Side-chain changes in a minibinder for an SCP2 domain-containing protein

The target, an SCP2 domain-containing protein from Alphaproteobacteria: MSEAKLPQGTPAWFEMVGMLMCRTAARAGLAPDLDVSFVERYIDGTAIGGGLVQGIRFDIRGGKPSFREGVSPDEKTHVTVEITAAAAQELNRLRSADPAYAAARDRFLRTGEMRINGDPNRLGDWLAVVHDPIVDRTIDPLGQPSTGAAAQDQADARCCALDGQ

The starting minibinder, 71 residues long: VLWMPELSEYLAMSAEEKFRYKLEGSAELLEEIYRKAKAEGTPEAREEFRRDARNVADFVEQALENYEAAQ

Modelled complex:
């Protein structure tokens, strides 16, 4: 029994994350007056058009969740997480109960490879159960140079972009 | 990776504790990325080091600003 897996950081991957967050939040029974906004942005994220970079914005407005793929570099919300693509990849290989997960997260917070602003508790306890399903549906950006380590150079990425794997 | 069990220890740190924590981590990271770039020894590795070192410097400045704002 295999699950569909998506390369991390791609549009389809962020759509999967946003849909999972919305379903999980709705299932949790959000207060009808809850208003909270959240951004996760890749510090080294590539531009995706319209002044946006790799990331996701998630909103709960009047208890109704929604999301948008792509975030502006300076977008501010109640809770903001900034993370390098490599740090996100490492965390997304680890289930939340693995001691290596907490160790890596703590290391990234110390080094600035992950940065948190605001109070993540505002989003609710339901968020704790979202990570492991994301791990289950994630593969590394396939050894393609344009989606992993080699995507750091825009000129190189433009030159080497591959749609079909 | 949005919600993590033991994040509350980090959130409970004082402004000074957070600053020192980040300063120590930044120093360790700078030394690591230097060793990596030196071992690779290519122009591309040198450019990567410059970008990464700038990101660490920006992080330290942000950490200091946050500490000063909390005073």
């Amino acid at each position: 029994m295999s699950e569909a897996k998506l390369p991390q950081g791609t549009p389809a991957w962020f759509e999967m994350v946003g849909m999972l967050m919305c379903r999980t939040a709705a299932r949790a029974g959000l207060a009808p007056d809850l208003d909270v906004s959240f951004v996760e942005r890749y510090i080294d994220g590539t531009a995706i058009g319209g002044g946006l970079v790799q990331g996701i914005r998630f909103d709960i407005r009047g208890g109704k969740p929604s999301f948008r793929e792509g975030v502006s570099p300076d977008e501010k919300t109640h809770v903001t997480v900034e993370i390098t693509a490599a740090a996100a990849q490492e965390l997304n290989r680890l289930r939340s109960a693995d001691p290596a997960y907490a160790a890596a997260r703590d290391r990234f917070l110390r080094t600035g490879e992950m940065r948190i602003n605001g109070d993540p508790n505002r989003l609710g306890d339901w968020l704790a159960v979202v990570h492991d399903p994301i791990v289950d549906r994630t593969i590394d950006p396939l050894g393609q140079p344009s989606t992993g380590a080699a995507a750091q150079d825009q000129a190189d990425a433009r030159c080497c972009a591959l749609d079909g794997q | 990776v949005l919600w993590m069990p033991e994040l509350s220890e980090y959130l409970a740190m004082s402004a000074e504790e957070k600053f020192r924590y980040k300063l120590e981590g930044s120093a360790e990271l700078l030394e690591e990325i230097y060793r990596k770039a030196k071992a690779e020894g290519t122009p591309e590795a040198r450019e990567e080091f410059r970008r990464d070192a700038r990101n660490v410097a920006d992080f330290v400045e942000q950490a200091l600003e946050n500490y000063e704002a909390a005073q």

The binder's opening loop and first helix lie against a largely nonpolar surface that includes target Phe38, Leu109, Ile116, Pro120 and Leu127. Its second and third helices meet a more polar stretch, from target Asp106 to Arg115. All structures and verdicts on binding here are computed, and none has been tested by experiment. Each step changes the reference, meaning the best binder so far, and is compared with it.

Step 1. What happens on changing methionine 4 to proline? Prediction: The ranking is about the same. In the opening loop, Met4 rests against target Tyr101, Arg105 and Met114, whereas proline finds no lasting partner. That packing appears dispensable, or perhaps a stiffer loop makes up for it. The starting design remains the reference.

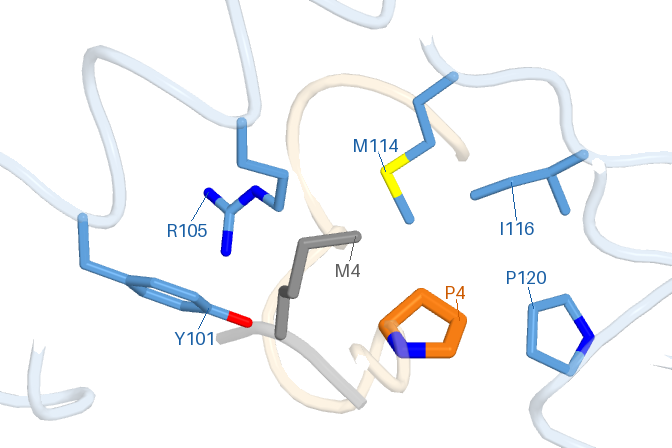
Methionine 4 to proline near target Tyr101, Arg105 and Met114, with the old side chain gray, the new one orange and target residues blue. In every panel, a dashed line is a polar contact in that particular model; the text goes by what most predictions agree on, which may be fewer bonds.

Step 2. How does valine 1 to tyrosine fare alongside phenylalanine 59 to lysine? Prediction: The pair is strongly disfavored by the calculation. Val1 makes a backbone hydrogen bond with target His131, and Phe59, in helix 3, covers target Arg110, Thr111, Gly112 and Arg115. The variant cannot be placed reliably. Lysine may be repelled by the arginines, although either change could be responsible.

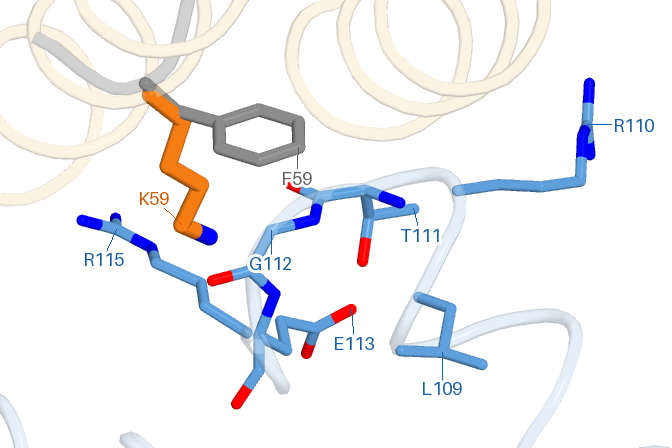
Phenylalanine 59 to lysine, overlaid on the reference pose beside target Arg110, Thr111 and Arg115.

Step 3. What about valine 1 to isoleucine with leucine 7 to phenylalanine? Prediction: This is a poorer predicted binder. Leu7, in helix 1, sits against target Ile116 and Pro120. Both replacements add nonpolar bulk that may fit badly, but the variant's position is too uncertain to tell.

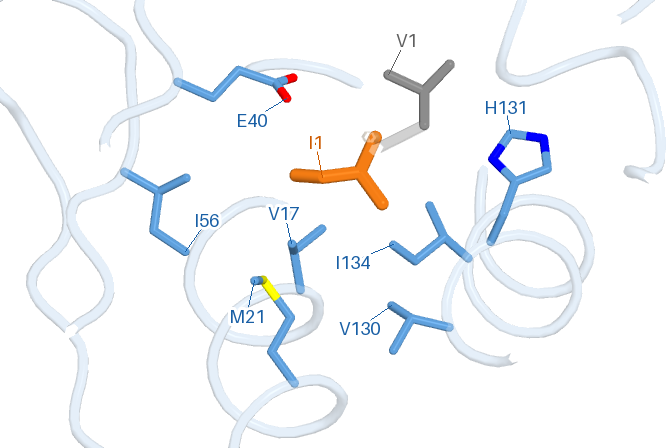
Valine 1 to isoleucine, with target Glu40, Val130 and His131.

Step 4. What follows from leucine 7 to isoleucine plus glycine 25 to tryptophan? Prediction: The variant ranks far worse. Gly25 lies where helix 2 skims target Arg110 and Thr111, so a large ring could hold the surfaces apart. No dependable arrangement emerges, and the effect of isoleucine cannot be separated out.

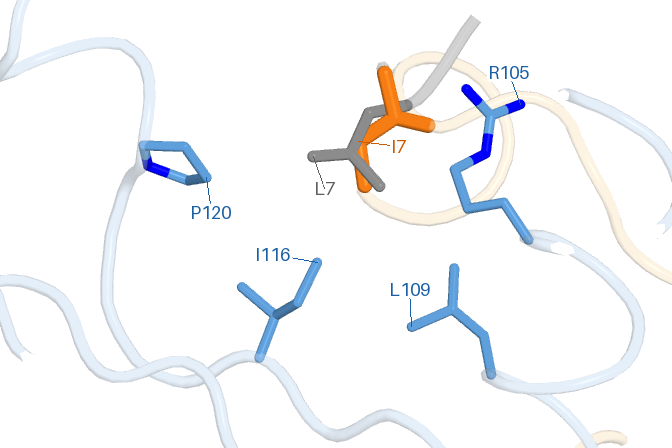
Leucine 7 to isoleucine, superimposed on the reference pose near target Ile116 and Pro120.

Step 5. Does changing leucine 2 to valine matter? Prediction: Predicted binding is essentially unchanged. This loop residue trades target Phe38 and Glu40 for target Val130, while binder Leu7 gains contact with target Arg105. The loop seems able to settle in more than one way. Leucine stays.

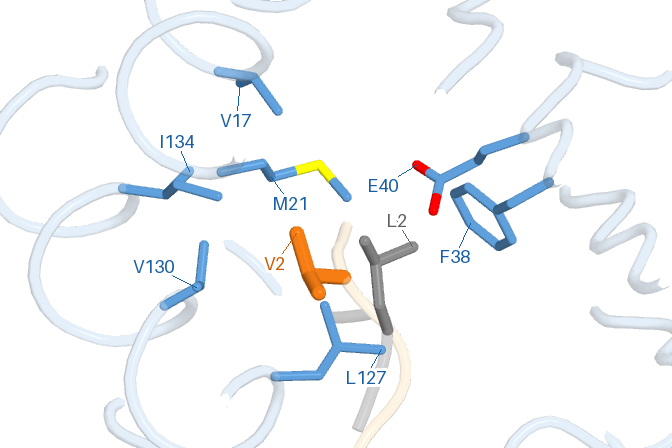
Leucine 2 to valine among target Phe38, Glu40 and Val130.

Step 6. What comes of leucine 7 to methionine with glutamate 48 to lysine? Prediction: The design ranks about level with the reference. Methionine, flexible and still nonpolar, keeps target Ile116 and exchanges target Pro120 for Arg105, while binder Met4 picks up that proline. Position 48, in helix 3, has no persistent target contact with either charge. Neither change is kept.

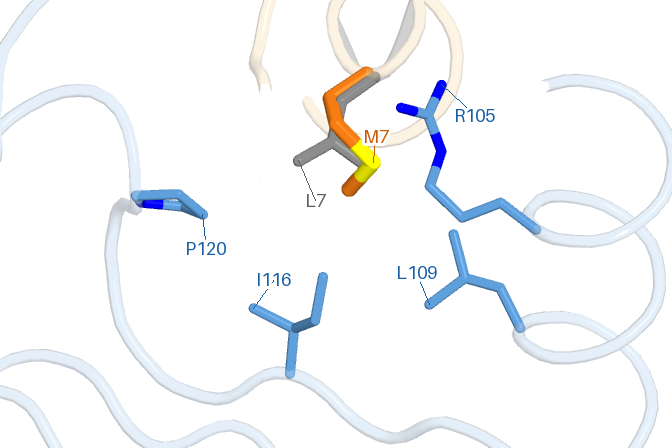
Leucine 7 to methionine beside target Arg105, Ile116 and Pro120.

Step 7. What is the effect of glutamate 28 to glycine? Prediction: Predicted binding is greatly reduced. Glu28 reaches from helix 2 to form a salt bridge with target Arg110. Glycine removes the charge and may also loosen the helix, which could explain why the variant has no well-defined placement.

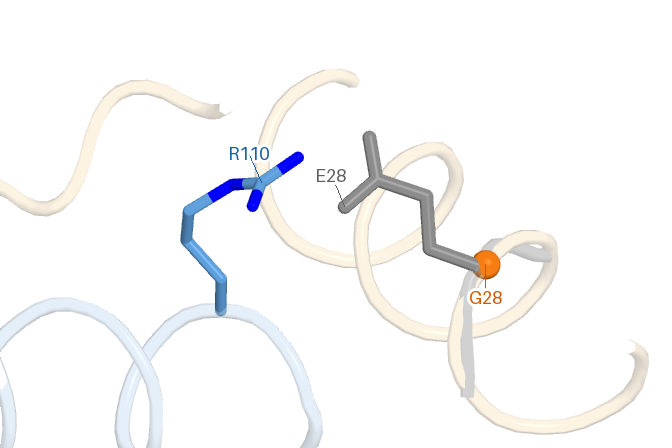
Glutamate 28 to glycine, laid onto the reference pose opposite target Arg110.

Step 8. And glutamate 28 to tyrosine? Prediction: It ranks worse than the reference, though the drop is smaller than with glycine. The bound position is again uncertain. Neither replacement can form the salt bridge with target Arg110, which suggests that the negative charge matters.

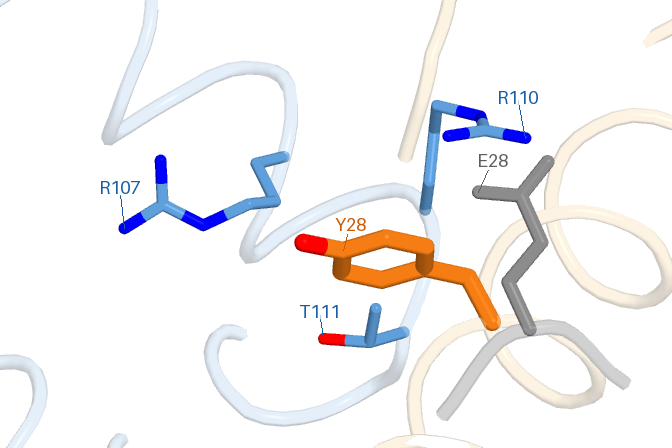
Glutamate 28 to tyrosine, overlaid on the reference pose with target Arg107, Arg110 and Thr111.

Step 9. How do lysine 22 to alanine and leucine 29 to isoleucine do together? Prediction: They give a much poorer predicted binder. In helix 2, Lys22 grazes target Leu109 and Arg110, and Leu29 leans on target Thr111 and Glu113. Isoleucine branches closer to the backbone and might disturb that fit, but with paired changes and no trustworthy pose, the cause stays open.

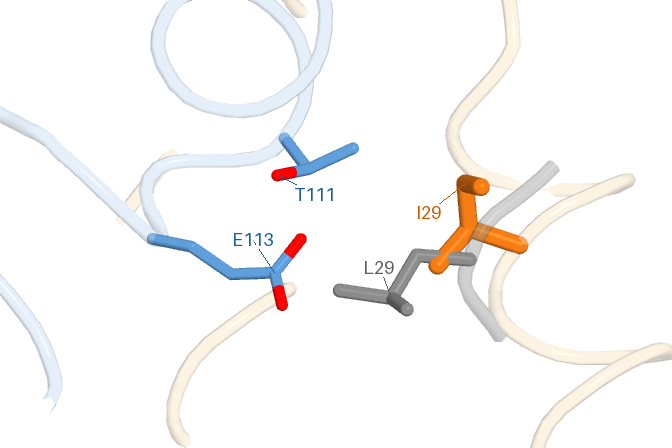
Leucine 29 to isoleucine, set on the reference pose by target Thr111 and Glu113.

Step 10. What results from tryptophan 3 to phenylalanine with glutamate 6 to glycine? Prediction: The pair is favored by the calculation. Trp3 lies against target Pro120, Leu127 and Ala128, while the smaller Phe3 only brushes target Tyr101 and His131. However, where Glu6 hardly meets target Arg105, Gly6 and its neighbor Pro5 now hydrogen-bond to it through the backbone. Glycine's flexibility may let the loop turn toward the arginine, though neither change is tested alone. Both enter the reference.

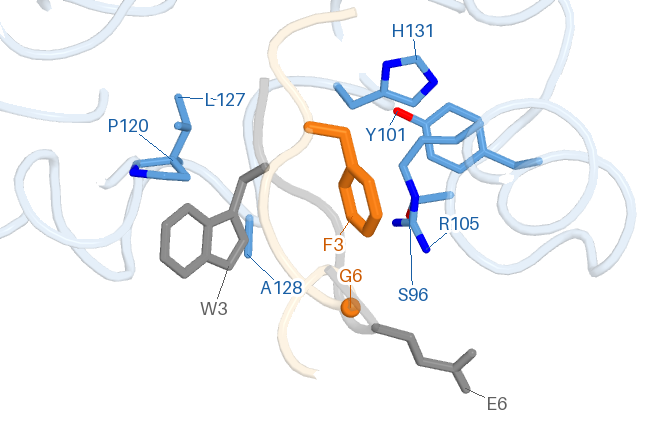
Tryptophan 3 to phenylalanine and glutamate 6 to glycine, with target Tyr101, Arg105, Pro120 and His131.

Step 11. Where does glycine 25 to tyrosine with glutamate 32 to aspartate land? Prediction: It ranks far worse. Binder Glu32 has no stable target contact to lose, so crowding at position 25, next to target Arg110 and Thr111, is the likelier cause. The modelled complex is too uncertain to confirm this.

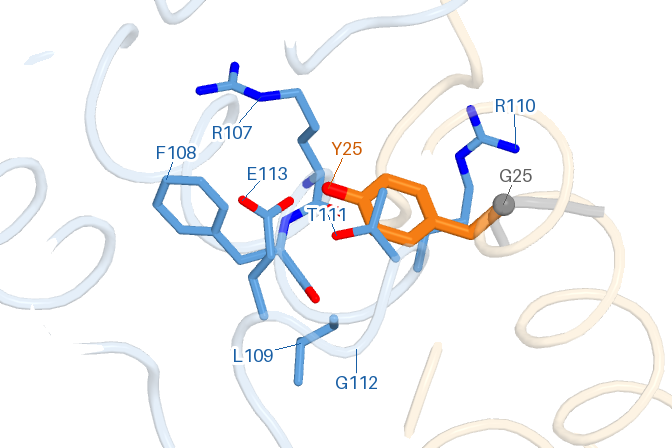
Glycine 25 to tyrosine, superimposed on the reference pose near target Arg110 and Thr111.

Step 12. What do phenylalanine 3 to isoleucine and leucine 7 to tyrosine bring? Prediction: Predicted binding is sharply reduced. Ile3, like Phe3, touches the target only lightly. Tyr7 keeps target Ile116 and swaps target Arg105 for Leu109 and Pro120, which binder Tyr10 and Leu11 respectively lose. Binder Leu2 also leaves target Glu40. The larger ring may be gaining contacts at its neighbors' expense.

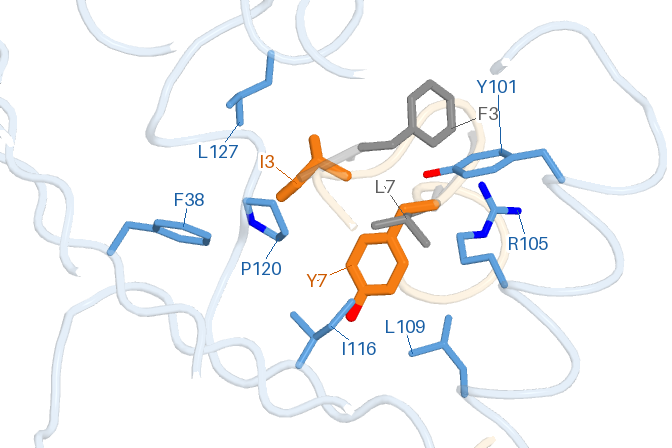
Phenylalanine 3 to isoleucine and leucine 7 to tyrosine, with target Tyr101, Leu109, Ile116 and Pro120.

Step 13. How about tyrosine 21 to histidine with glutamate 24 to lysine? Prediction: The calculation strongly disfavors them. In helix 2, Tyr21 hydrogen-bonds to the backbone of target Asp106 and rests on target Leu109 and Arg110, with Glu24 just reaching that arginine. The variant has no reliable pose. A smaller ring and a positive charge beside the arginine could both contribute.

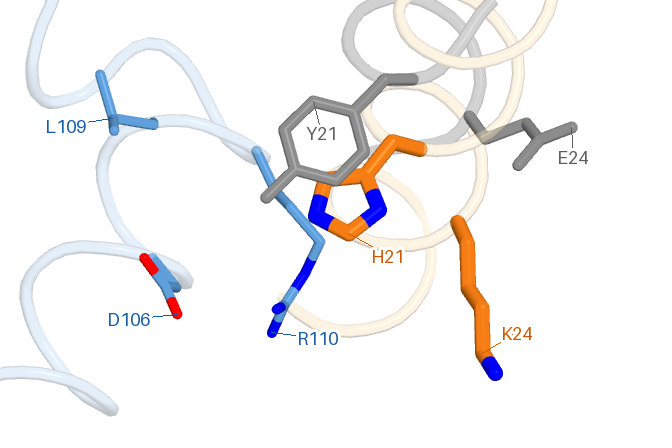
Tyrosine 21 to histidine and glutamate 24 to lysine, facing target Asp106, Leu109 and Arg110.

Step 14. What if glycine 25 to glutamine accompanies phenylalanine 59 to glutamine? Prediction: The result is a far poorer predicted binder. One change adds bulk near target Arg110 and Thr111, and the other removes the aromatic face covering that stretch. Either might account for the variant's uncertain placement.

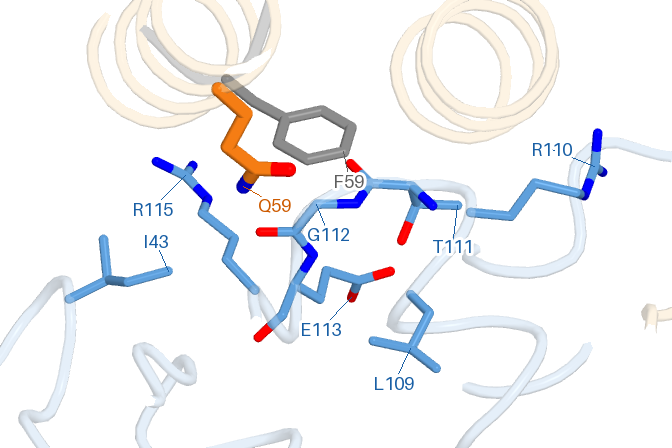
Phenylalanine 59 to glutamine, laid onto the reference pose by target Arg110, Gly112 and Arg115.

Step 15. How does glutamate 32 to tyrosine combine with glutamine 62 to histidine? Prediction: The combination ranks much worse. Tyr32 gains only a glancing contact with target Ala161, and position 62, in helix 3, shifts its faint touch from target Glu82 and Arg115 to Asn117. Binder Leu29 loses target Glu113, but these modest differences do not readily explain so large a drop.

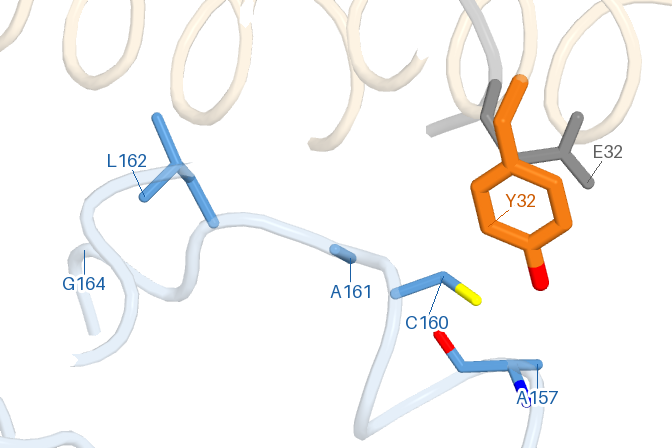
Glutamate 32 to tyrosine near target Cys160, Ala161 and Leu162.

Step 16. What happens with lysine 22 to glutamine and glutamate 48 to lysine? Prediction: Predicted binding is improved. The contacts do not show why: position 22 still grazes target Leu109 and Arg110, position 48 still lacks a partner, and binder Leu2 and Phe59 lose target Glu40 and Arg110, respectively. Removing a positive charge near the arginine may help, but that change is not isolated. Both are carried forward.

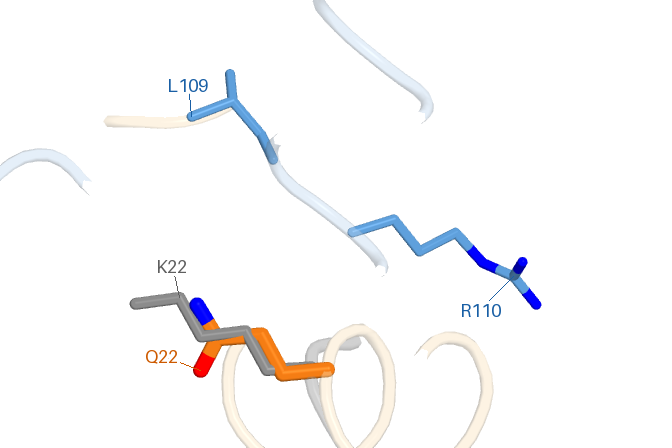
Lysine 22 to glutamine beside target Leu109 and Arg110.

Step 17. How does the design respond to glycine 25 to serine? Prediction: The change is heavily disfavored. Even this small side chain, introduced alone, leaves the binder without a convincing placement. Every variant that replaces Gly25 ranks far worse, suggesting that there is very little room against target Arg110 and Thr111.

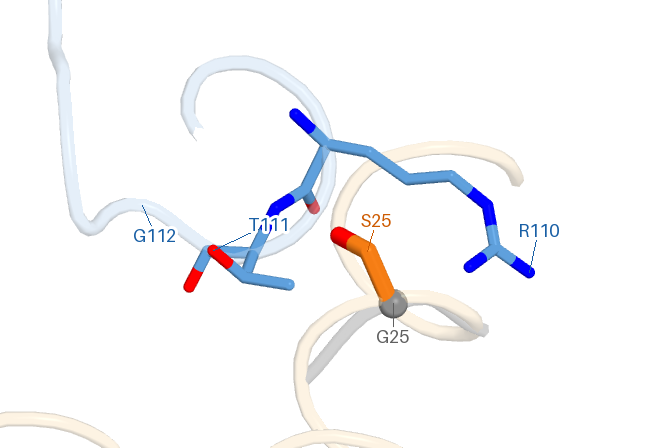
Glycine 25 to serine, overlaid on the reference pose at target Arg110, Thr111 and Gly112.

Step 18. What does tyrosine 21 to tryptophan do? Prediction: It makes a better predicted binder. The hydrogen bond to target Asp106 disappears, but the broader ring covers target Leu109 as well as Arg110. Binder Gln22 now hydrogen-bonds to the backbone of that leucine and lies against the arginine. These gains apparently outweigh the lost bond, and Trp21 joins the reference.

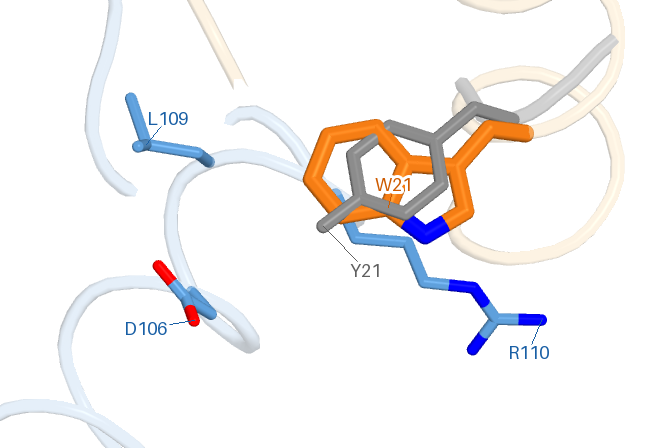
Tyrosine 21 to tryptophan, with target Asp106, Leu109 and Arg110.

Step 19. Does asparagine 66 to histidine shift the ranking? Prediction: It stays about the same. In helix 3, a slight contact with target Asn117 becomes a hydrogen bond. Such a bond may gain little when it replaces bonds to water. Asn66 is retained.

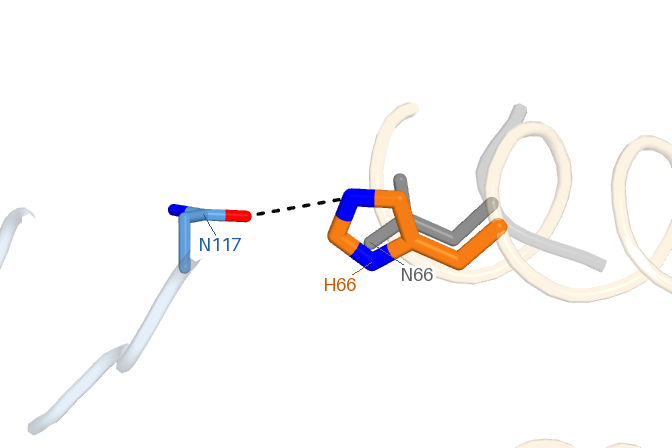
Asparagine 66 to histidine next to target Asn117.

The best design overall comes from step 18 and ranks far better than the start. It carries tryptophan 3 to phenylalanine, glutamate 6 to glycine, tyrosine 21 to tryptophan, lysine 22 to glutamine and glutamate 48 to lysine, and its interface is predicted with confidence.

Its sequence: VLFMPGLSEYLAMSAEEKFRWQLEGSAELLEEIYRKAKAEGTPEAREKFRRDARNVADFVEQALENYEAAQ

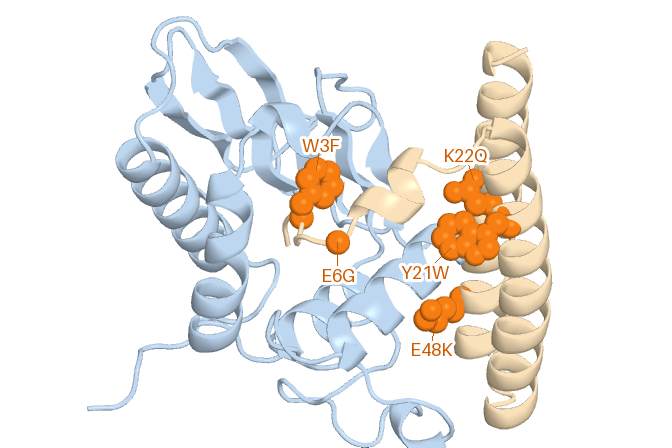
The whole final complex, with the target pale blue, the binder pale orange and side chains that differ from the start as orange spheres.

The predictions favor a binder built around target Arg110 and its neighbors. On binder helix 2, that means a broad aromatic ring at 21, glycine at 25 and glutamate at 28, with Glu24 also forming a salt bridge to the arginine in the final model. Neutral, polar Gln22 and nonpolar Leu29 and Phe59 complete this part of the binder, although the evidence for them comes from paired changes.

At the binder's other contact patch, the favored design offers the backbone of Pro5 and Gly6 to target Arg105 and sets Leu7, Tyr10 and Leu11 against target Ile116, Leu109 and Pro120. Leucine or methionine appears to suit binder position 7, and positions 2, 4 and 66 tolerate the replacements tried.

The calculations argue against adding a side chain at binder position 25 or removing the acid at 28. Less directly, they warn against aromatic bulk at 7, a polar residue at 59 and positive charge facing target Arg110.